Binder design against a halobacterial dephospho-CoA kinase

A tryptophan on a helix near the C terminus marks one side of the binding site on the target, GTP-dependent dephospho-CoA kinase from Halobacteria. The site also takes in neighbouring helices, several loops and an exposed strand edge. The binder is a minibinder of 84 residues. All structures and binding effects described here are computed, and none has been measured.

Target sequence: MGWLRRHQPPRTERHRRGDGRHRARDVRPEGPVIYTDPAALLADASAPLIAVGDVVTAHLLSAGHTPAVALVDERTERAAVDDWVAGAIAGAEGFEQELTVTNPAATLSESLLVALRTAVAATDEANTLVTVDGEEDLATLPALVVAPAGGTIVYGQPGEGMVRVTVDDGSREIAQDLLRRMEGAPGRLWWLLDVDEPGVSGR

Starting binder: MKRKRIIIIPESFGEEFLEKMIPEDVESVEEFLGNVFITLKPDAKQKDEEIREILGEILEALAEAAENGDIEIVNGWKLREKKR

The predicted pose of the binder on its target:
């Protein structure tokens, strides 16, 4: 997740040391909670669960959980994907459908957005693997927009672990703001995702 | 258990993609939102490596368009870059 990580403030800003309001600390914007154990991550995750990234997906699958939507890139060059990651995804039997799209680096293609919309619409009936030729890491942003409130997005933080994000008004609004900053037609983006255009009344 | 496999690509690449596929492997082709959905039969015989090669050519075309700043050809959205 290069864009989201590079443009967020570093987590060196310290608040309280976890005294008093412990439950609120997990949802505070001071920086993401990092998980290295998928069981701990899953303990409070609510459906549907959308996984973005091969390593995250492999960890969830190895812990016995098939995400409702998993977005993975199958690198034709195979530069750095560990065998256990590739094996976990290839061996997974819990995905009823597989959608394959292309997505150039640093972009969100219309095909990726259409696939994500299709996969999220199917979550009551099927688990979907979205295989991306290219890069899938920006998909976290549209996933926050299309996923139902209360759902869970999980993505990887390189070198650190996994991040769990609950879909709510706050996380969705951040994703909408970031999406509006991309080059392209934002009205068409909302239309492709089948969501209302974000309002400006709230500021 | 075999997954239902669907390839989703921009409509403008649909004919080129299908020309390179084994025709008997394709169950259906449908258009939706400017993209084609190509559903493969469960017993499709075309090798995954060949399908990835075809998709790689499309990816290269889209990546070149994005690099050149041609968002309309990319059919998508691009992160803004800092310019000199």
């Amino acid at each position: 997740m290069g864009w989201l990580r590079r443009h967020q403030p570093p987590r060196t800003e310290r608040h309280r040391r976890g005294d008093g309001r412990h439950r609120a600390r997990d949802v505070r914007p001071e920086g993401p909670v990092i998980y290295t154990d998928p069981a701990a991550l899953l303990a409070d995750a609510s459906a549907p669960l959308i996984a973005v990234g091969d390593v995250v997906t492999a960890h969830l699958l190895s812990a016995g959980h098939t995400p409702a939507v998993a977005l993975v890139d199958e690198r034709t060059e195979r530069a750095a994907v560990d065998d256990w990651v590739a094996g976990a995804i290839a061996g997974a039997e819990g995905f009823e459908q597989e959608l394959t799209v292309t997505n150039p680096a640093a972009t969100l293609s219309e095909s990726l957005l259409v696939a994500l919309r299709t996969a999220v619409a199917a979550t009551d009936e099927a688990n979907t693997l979205v295989t991306v030729d290219g890069e899938e890491d920006l998909a976290t942003l549209p996933a926050l927009v299309v996923a139902p409130a209360g759902g869970t997005i999980v993505y990887g933080q390189p070198g650190e672990g996994m991040v769990r994000v609950t879909v709510d008004d706050g996380s969705r609004e951040i994703a909408q703001d970031l999406l509006r900053r991309m080059e392209g037609a934002p009205g068409r983006l909302w239309w492709l995702l089948d969501v209302d255009e974000p309002g400006v009344s709230g500021r | 258990m075999k997954r239902k496999r669907i390839i989703i690509i921009p409509e403008s690449f649909g004919e080129e993609f299908l020309e390179k596929m084994i025709p008997e492997d394709v169950e259906s082709v449908e258009e939706f939102l400017g993209n084609v959905f190509i559903t493969l039969k469960p017993d499709a015989k075309q090798k995954d490596e060949e399908i990835r090669e075809i998709l790689g050519e499309i990816l290269e075309a889209l990546a070149e368009a994005a690099e050149n700043g041609d968002i309309e050809i990319v059919n998508g959205w691009k992160l803004r870059e800092k310019k000199r």

At the start, the binder's first strand pairs with the target's E96 to T100, its second helix lies against T102 to P104, and its C-terminal loop reaches L108 and M182 to A185. Swaps are always in the binder, and the residues they contact belong to the target. Each variant is built on the best design so far and compared with it.

Variant 1. Judged against the starting design, N35Q with W77Y confers improved predicted binding. The longer Q35 keeps the hydrogen bond to the target's S111 and also reaches E110 and V114. Y77 sits where the tryptophan did, among L113, M182, G184, A185 and L189, giving up some packing but adding a hydrogen bond to the L189 backbone. Either change could account for the gain, and both are carried forward.

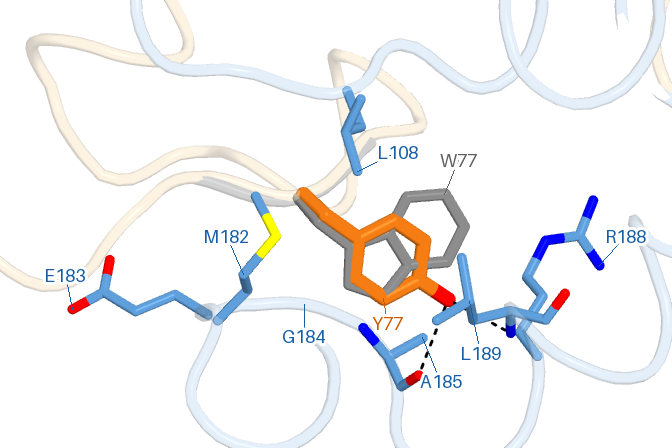
W77Y beside the target's L108, M182, A185 and L189, with the old side chain in gray, the new one in orange and target residues in blue. The close-ups each come from a single predicted structure, whose polar contacts are dashed; the text goes by what most predictions agree on, which may be fewer bonds.

Variant 2. With M1L and Y77W, the binder's predicted hold on the target is essentially unchanged. L1 loses the methionine's contact with E93, while W77 recovers its broader packing and drops the hydrogen bond to L189. The pocket appears to accept either aromatic, which points tentatively to Q35 as the source of the earlier gain. Neither swap is kept.

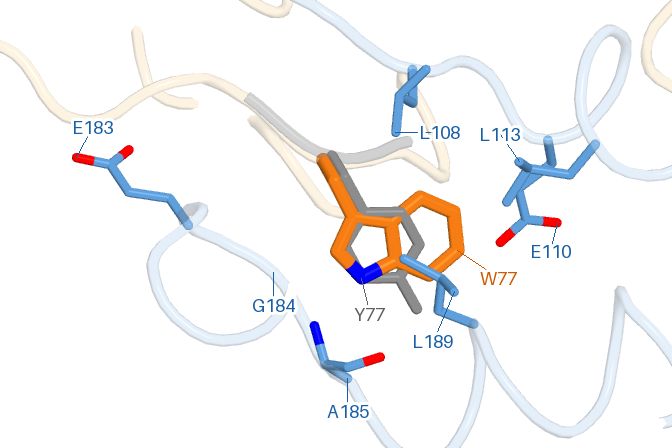
Y77W with the target's L108, E110, L113, A185 and L189.

Variant 3. F37D with Y77K greatly weakens predicted binding. Before the swaps, F37 on the binder's third strand rests on the target's V114, and Y77 fills a largely nonpolar pocket. The variant cannot be placed reliably on the target, so its contacts are unknown. Putting charges against these hydrophobic surfaces is a plausible cause, and both swaps are discarded.

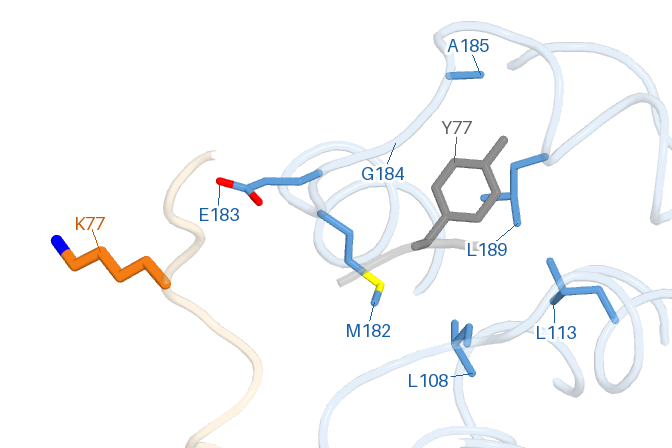
Y77K, with the variant laid onto the earlier design's pose, near the target's L108, L113, M182 and L189.

Variant 4. If R5N and L62Y were made, binding would probably be severely compromised. Position 5 only grazes the target's strand with either side chain. L62, on the second helix, rests against P104, whereas the tyrosine finds no stable partner. The larger ring may not fit there, though one small lost patch hardly explains so large a drop. The pair is dropped.

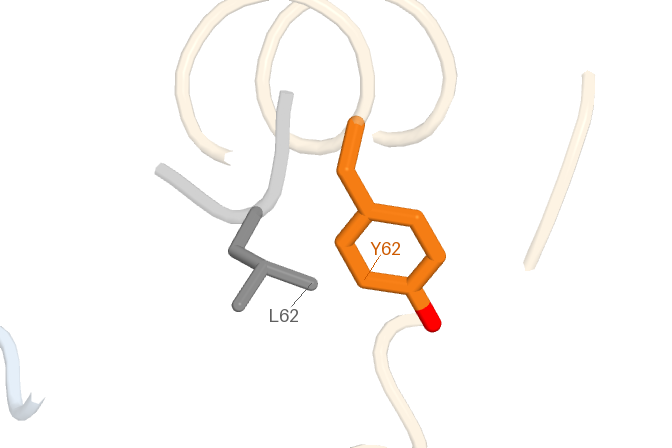
L62Y, with the old binder laid onto the new pose and no target residue close enough to draw.

Variant 5. K4M with L59A is likely detrimental to binding. M4 preserves the backbone hydrogen bonds to the target's E96 and E98 and adds packing on Q97. L59 spans T102, N103, P104, D133 and G134, and alanine is too short to hold any of them. That vacated surface is the more probable cause, and the best design so far stands.

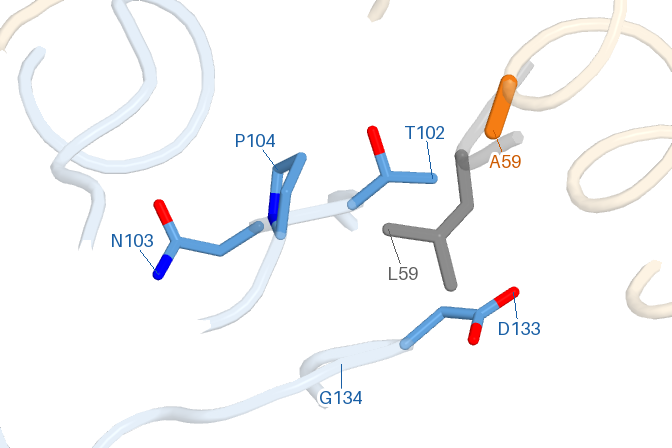
L59A opposite the target's T102, N103, P104, D133 and G134.

Variant 6. Against the best design so far, R3Q with N75D confers diminished predicted binding. The binder's R3 forms a salt bridge with E98, lies against F95 and donates hydrogen bonds to the backbone of I89 and A92. The shorter, neutral glutamine trades all of this for a contact with E96. D75 keeps its backbone bond to E110 but brings a negative charge close to that glutamate. Both swaps look electrostatically unfavorable, and neither is kept.

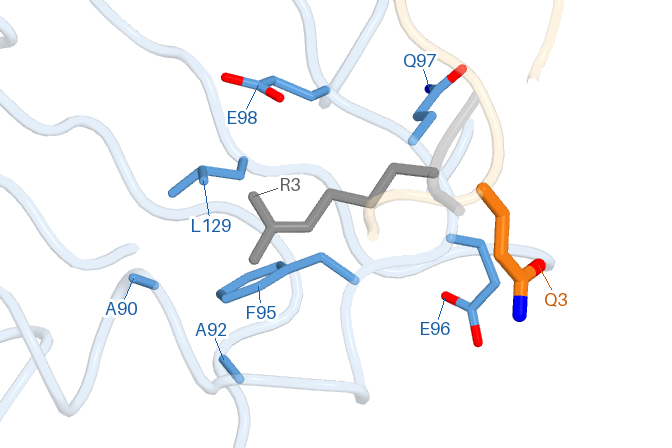
R3Q near the target's A92, F95, E96 and E98.

Variant 7. In the R3G and L55Y variant, the modelled hold on the target is much weaker. Glycine removes the arginine's whole network. Y55 extends the leucine's contact with T102 to T100 and V101, with a hydrogen bond to the T100 backbone, but the binder's G56 loses its bond to D133. Whether the tyrosine adds to the damage or merely fails to offset it is unclear. Both swaps are discarded.

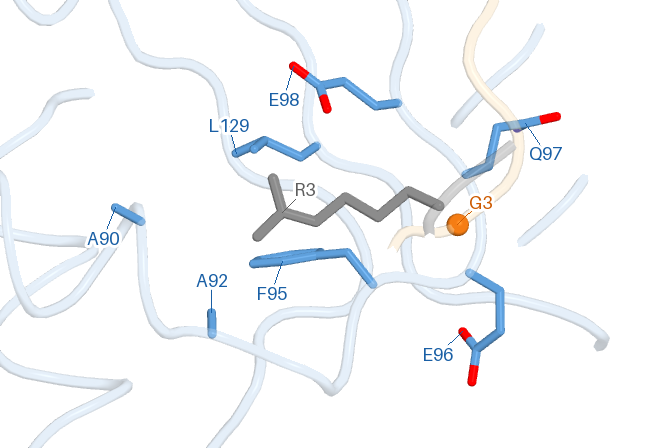
R3G near the target's A92, F95, E96 and E98.

Variant 8. K4G with Y77Q sharply weakens predicted binding. G4 no longer pairs with the target's E96 and E98, perhaps because glycine is too flexible to hold the strand. Q77 leaves the tyrosine's pocket and only brushes M182 and E183. The binder shifts on the target, and R3 loses its bonds to I89 and A92. With both ends of the interface disturbed, neither swap can be singled out, and neither is kept.

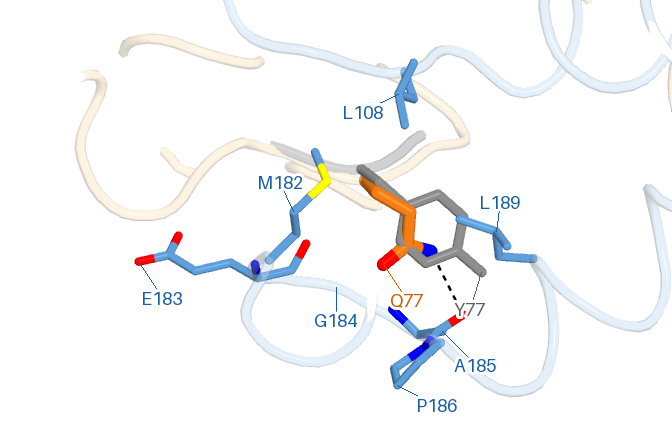
Y77Q with the target's L108, M182, E183, A185 and L189.

Variant 9. If A63M and A66I were made, binding would probably be little affected. On the second helix, M63 touches the target's P104 as the alanine did, and I66 turns a glancing approach to T107 into packing on both P104 and T107. Meanwhile the binder's L59 loses G134 and N75 loses its packing on E110. Extra bulk here seems tolerated without a net benefit, so the alanines stay.

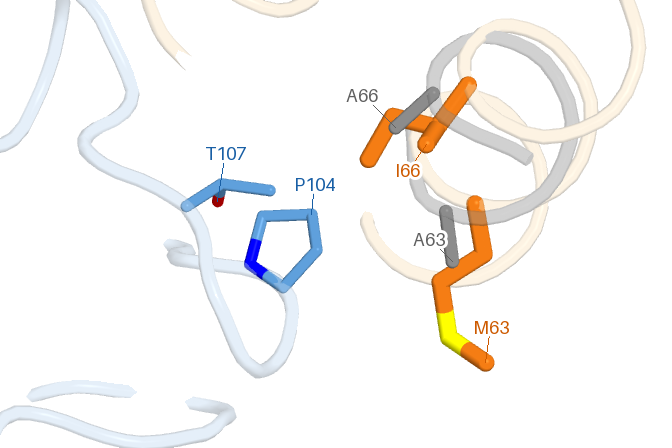
A66I and A63M beside the target's P104 and T107.

Variant 10. L33A with V74F is likely beneficial for binding. V74, in the C-terminal loop, has no lasting contact, whereas F74 reaches the target's P104, T107 and S109. A33 keeps V114 and W191 and gives up R117, while the binder's neighbouring F32 now packs on V114 and R117. K78 gains a salt bridge to E183 as R80 loses one, and N75 lets go of E110. The new aromatic patch is an attractive explanation, but the swaps are not tested separately. Both are carried forward.

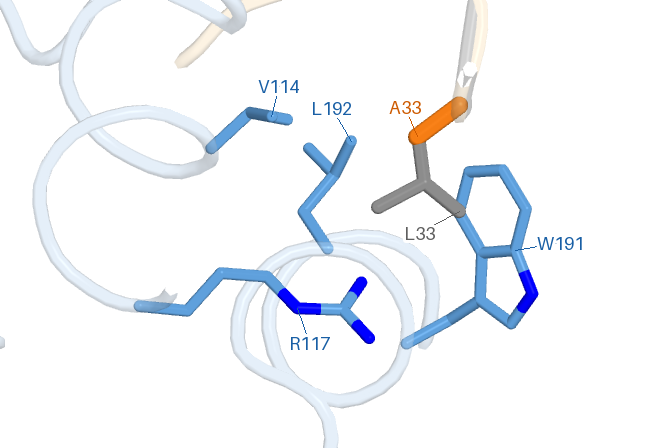
L33A with the target's V114, R117, W191 and L192.

Variant 11. Compared with this new design, G56A with F74Y confers diminished predicted binding. A56 keeps the glycine's backbone hydrogen bond to the target's D133. Y74 stays on P104 and T107 and hydrogen bonds to the latter, but it loses S109, and the binder's K78 loses its salt bridge to E183. The hydroxyl may pull the loop out of position, or the added methyl at 56 may crowd the helix. The pair is dropped.

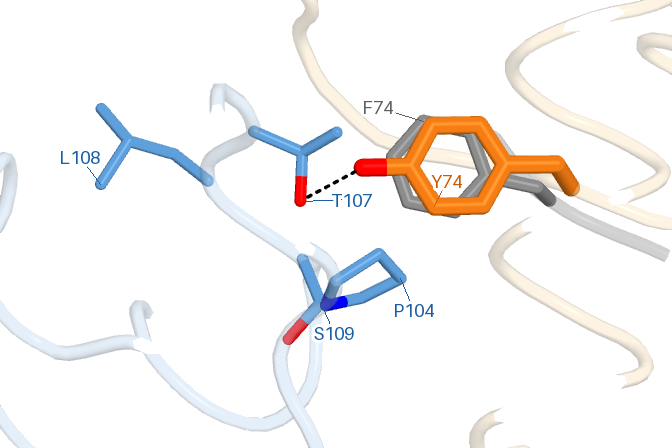
F74Y beside the target's P104, T107, L108 and S109.

Variant 12. With I6R and R80H, the predicted hold on the target is about the same. R6 retains the backbone pairing with E98 and T100, packs on L99 as the isoleucine did, and adds a hydrogen bond to Q97. H80 gives up the arginine's contacts with R181 and M182 and hydrogen bonds to E183. The strand pairing probably survives because it uses main-chain atoms. The best design so far is unchanged.

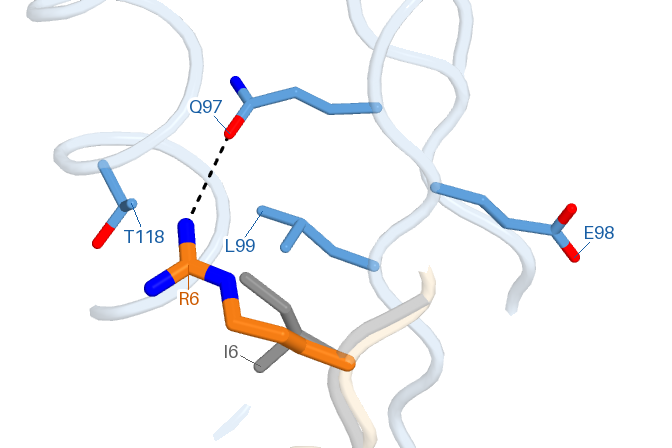
I6R with the target's Q97, E98, L99 and T118.

Variant 13. R3H with E81I greatly weakens predicted binding. H3 touches the target's E96 and hydrogen bonds to E98, but it lacks the salt bridge, the packing on F95 and the bonds to I89 and A92. Position 81 has little contact before the swap and none of note afterwards. The loss probably lies mostly with the arginine, whose reach and charge histidine does not match. Neither swap is kept.

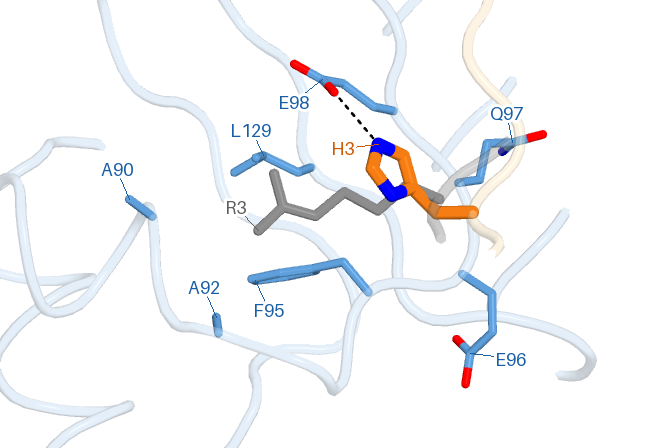
R3H near the target's A92, F95, E96 and E98.

Variant 14. If F32L and L55M were made, binding would probably stay much as it is. L32 only skims the target's V114 and R117, which the phenylalanine covers, while the flexible M55 spreads from T102 to T100 and V101. A small loss and a small gain may cancel, or neither may matter much. The swaps are not adopted.

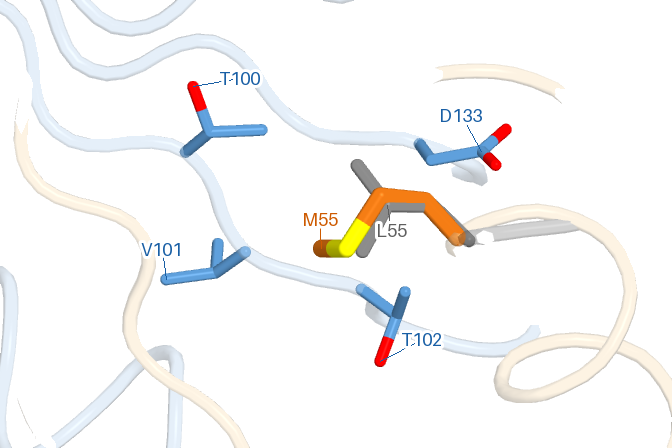
L55M with the target's T100, V101, T102 and D133.

Variant 15. I6F with I58F is likely detrimental to binding. F6 reproduces the isoleucine's strand pairing and its contact with the target's L99, and F58 loses what is only a faint touch on T102. Elsewhere, the binder's Q35 loses E110 and L59 loses N103. These contacts do not clearly explain the result, though two bulky rings could disturb the binder's own packing. Both are discarded.

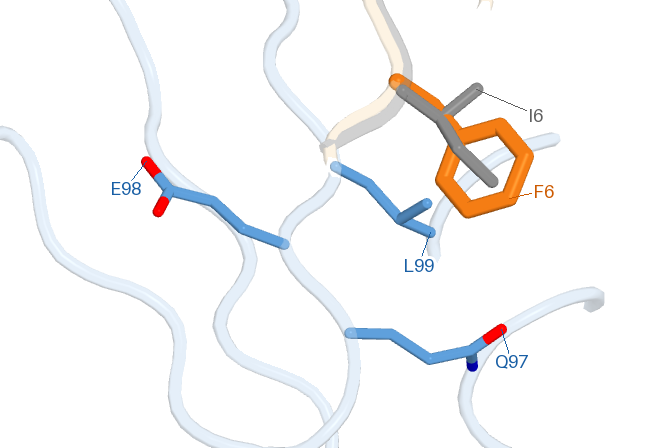
I6F with the target's Q97, E98 and L99.

Variant 16. Relative to the best design so far, A63S with Y77H confers diminished predicted binding. S63 keeps only a trace of the alanine's contact with the target's P104. H77 abandons the pocket and the backbone bond to L108, ending up loosely beside A105 and A106. A smaller, more polar ring seems a poor substitute for tyrosine here, although the serine may contribute. Neither swap is kept.

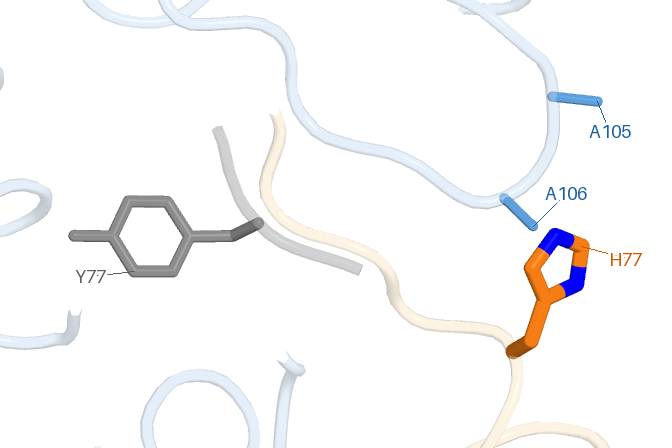
Y77H, with the old binder laid onto the new pose, near the target's A105 and A106.

Variant 17. In the L59S and G76S variant, the predicted hold on the target is weaker. Of the leucine's broad patch, S59 retains only T102. Position 76 touches the target lightly with either residue, but nearby F74 loses T107 and S109, and K78 loses its salt bridge. As with alanine, a short side chain at 59 probably leaves too much surface uncovered, and S76 may also reshape the loop. The pair is dropped.

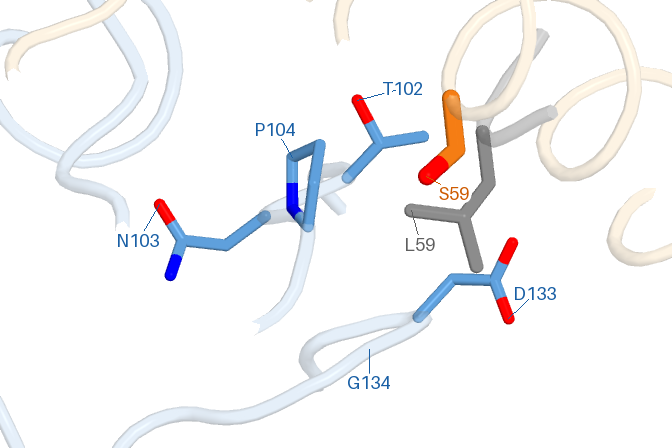
L59S opposite the target's T102, N103, P104, D133 and G134.

The best design overall is variant 10, which carries L33A, N35Q, V74F and W77Y. It is predicted to bind far better than the starting design, and its interface is modelled with confidence.

Final binder: MKRKRIIIIPESFGEEFLEKMIPEDVESVEEFAGQVFITLKPDAKQKDEEIREILGEILEALAEAAENGDIEIFNGYKLREKKR

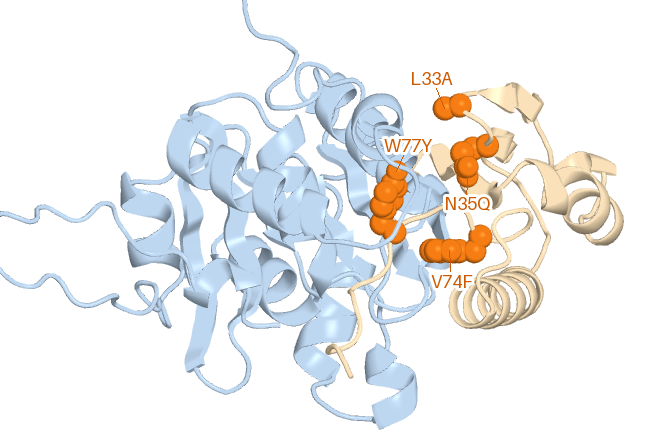
The whole final complex, with the target in pale blue, the binder in pale orange and the side chains that differ from the start as orange spheres.

Because every variant changes two residues, preferences at single positions remain inferences. The predictions favor arginine at binder position 3, where it reaches the target's E98 and the backbone of I89 and A92. They favor intact strand pairing through positions 4, 6 and 8, with some freedom in the side chain at 6. On the second helix they favor leucine at 59, spanning T102 to P104, D133 and G134, and leucine at 62 against P104. Position 77 is best served by tyrosine or tryptophan in the pocket lined by L113, M182 and L189. Phenylalanine at 74 covers P104, T107 and S109, while A33, Q35 and F37 gather around V114.

The predictions argue against replacing R3, shortening L59, or putting lysine, glutamine or histidine at 77. With less certainty, they also disfavor glycine at 4, acidic residues at 37 and 75, and bulky rings at 6, 58 and 62. Added contacts alone do not reliably improve predicted binding, so the favored designs keep the arginine, the paired strand and the hydrophobic anchors in place together.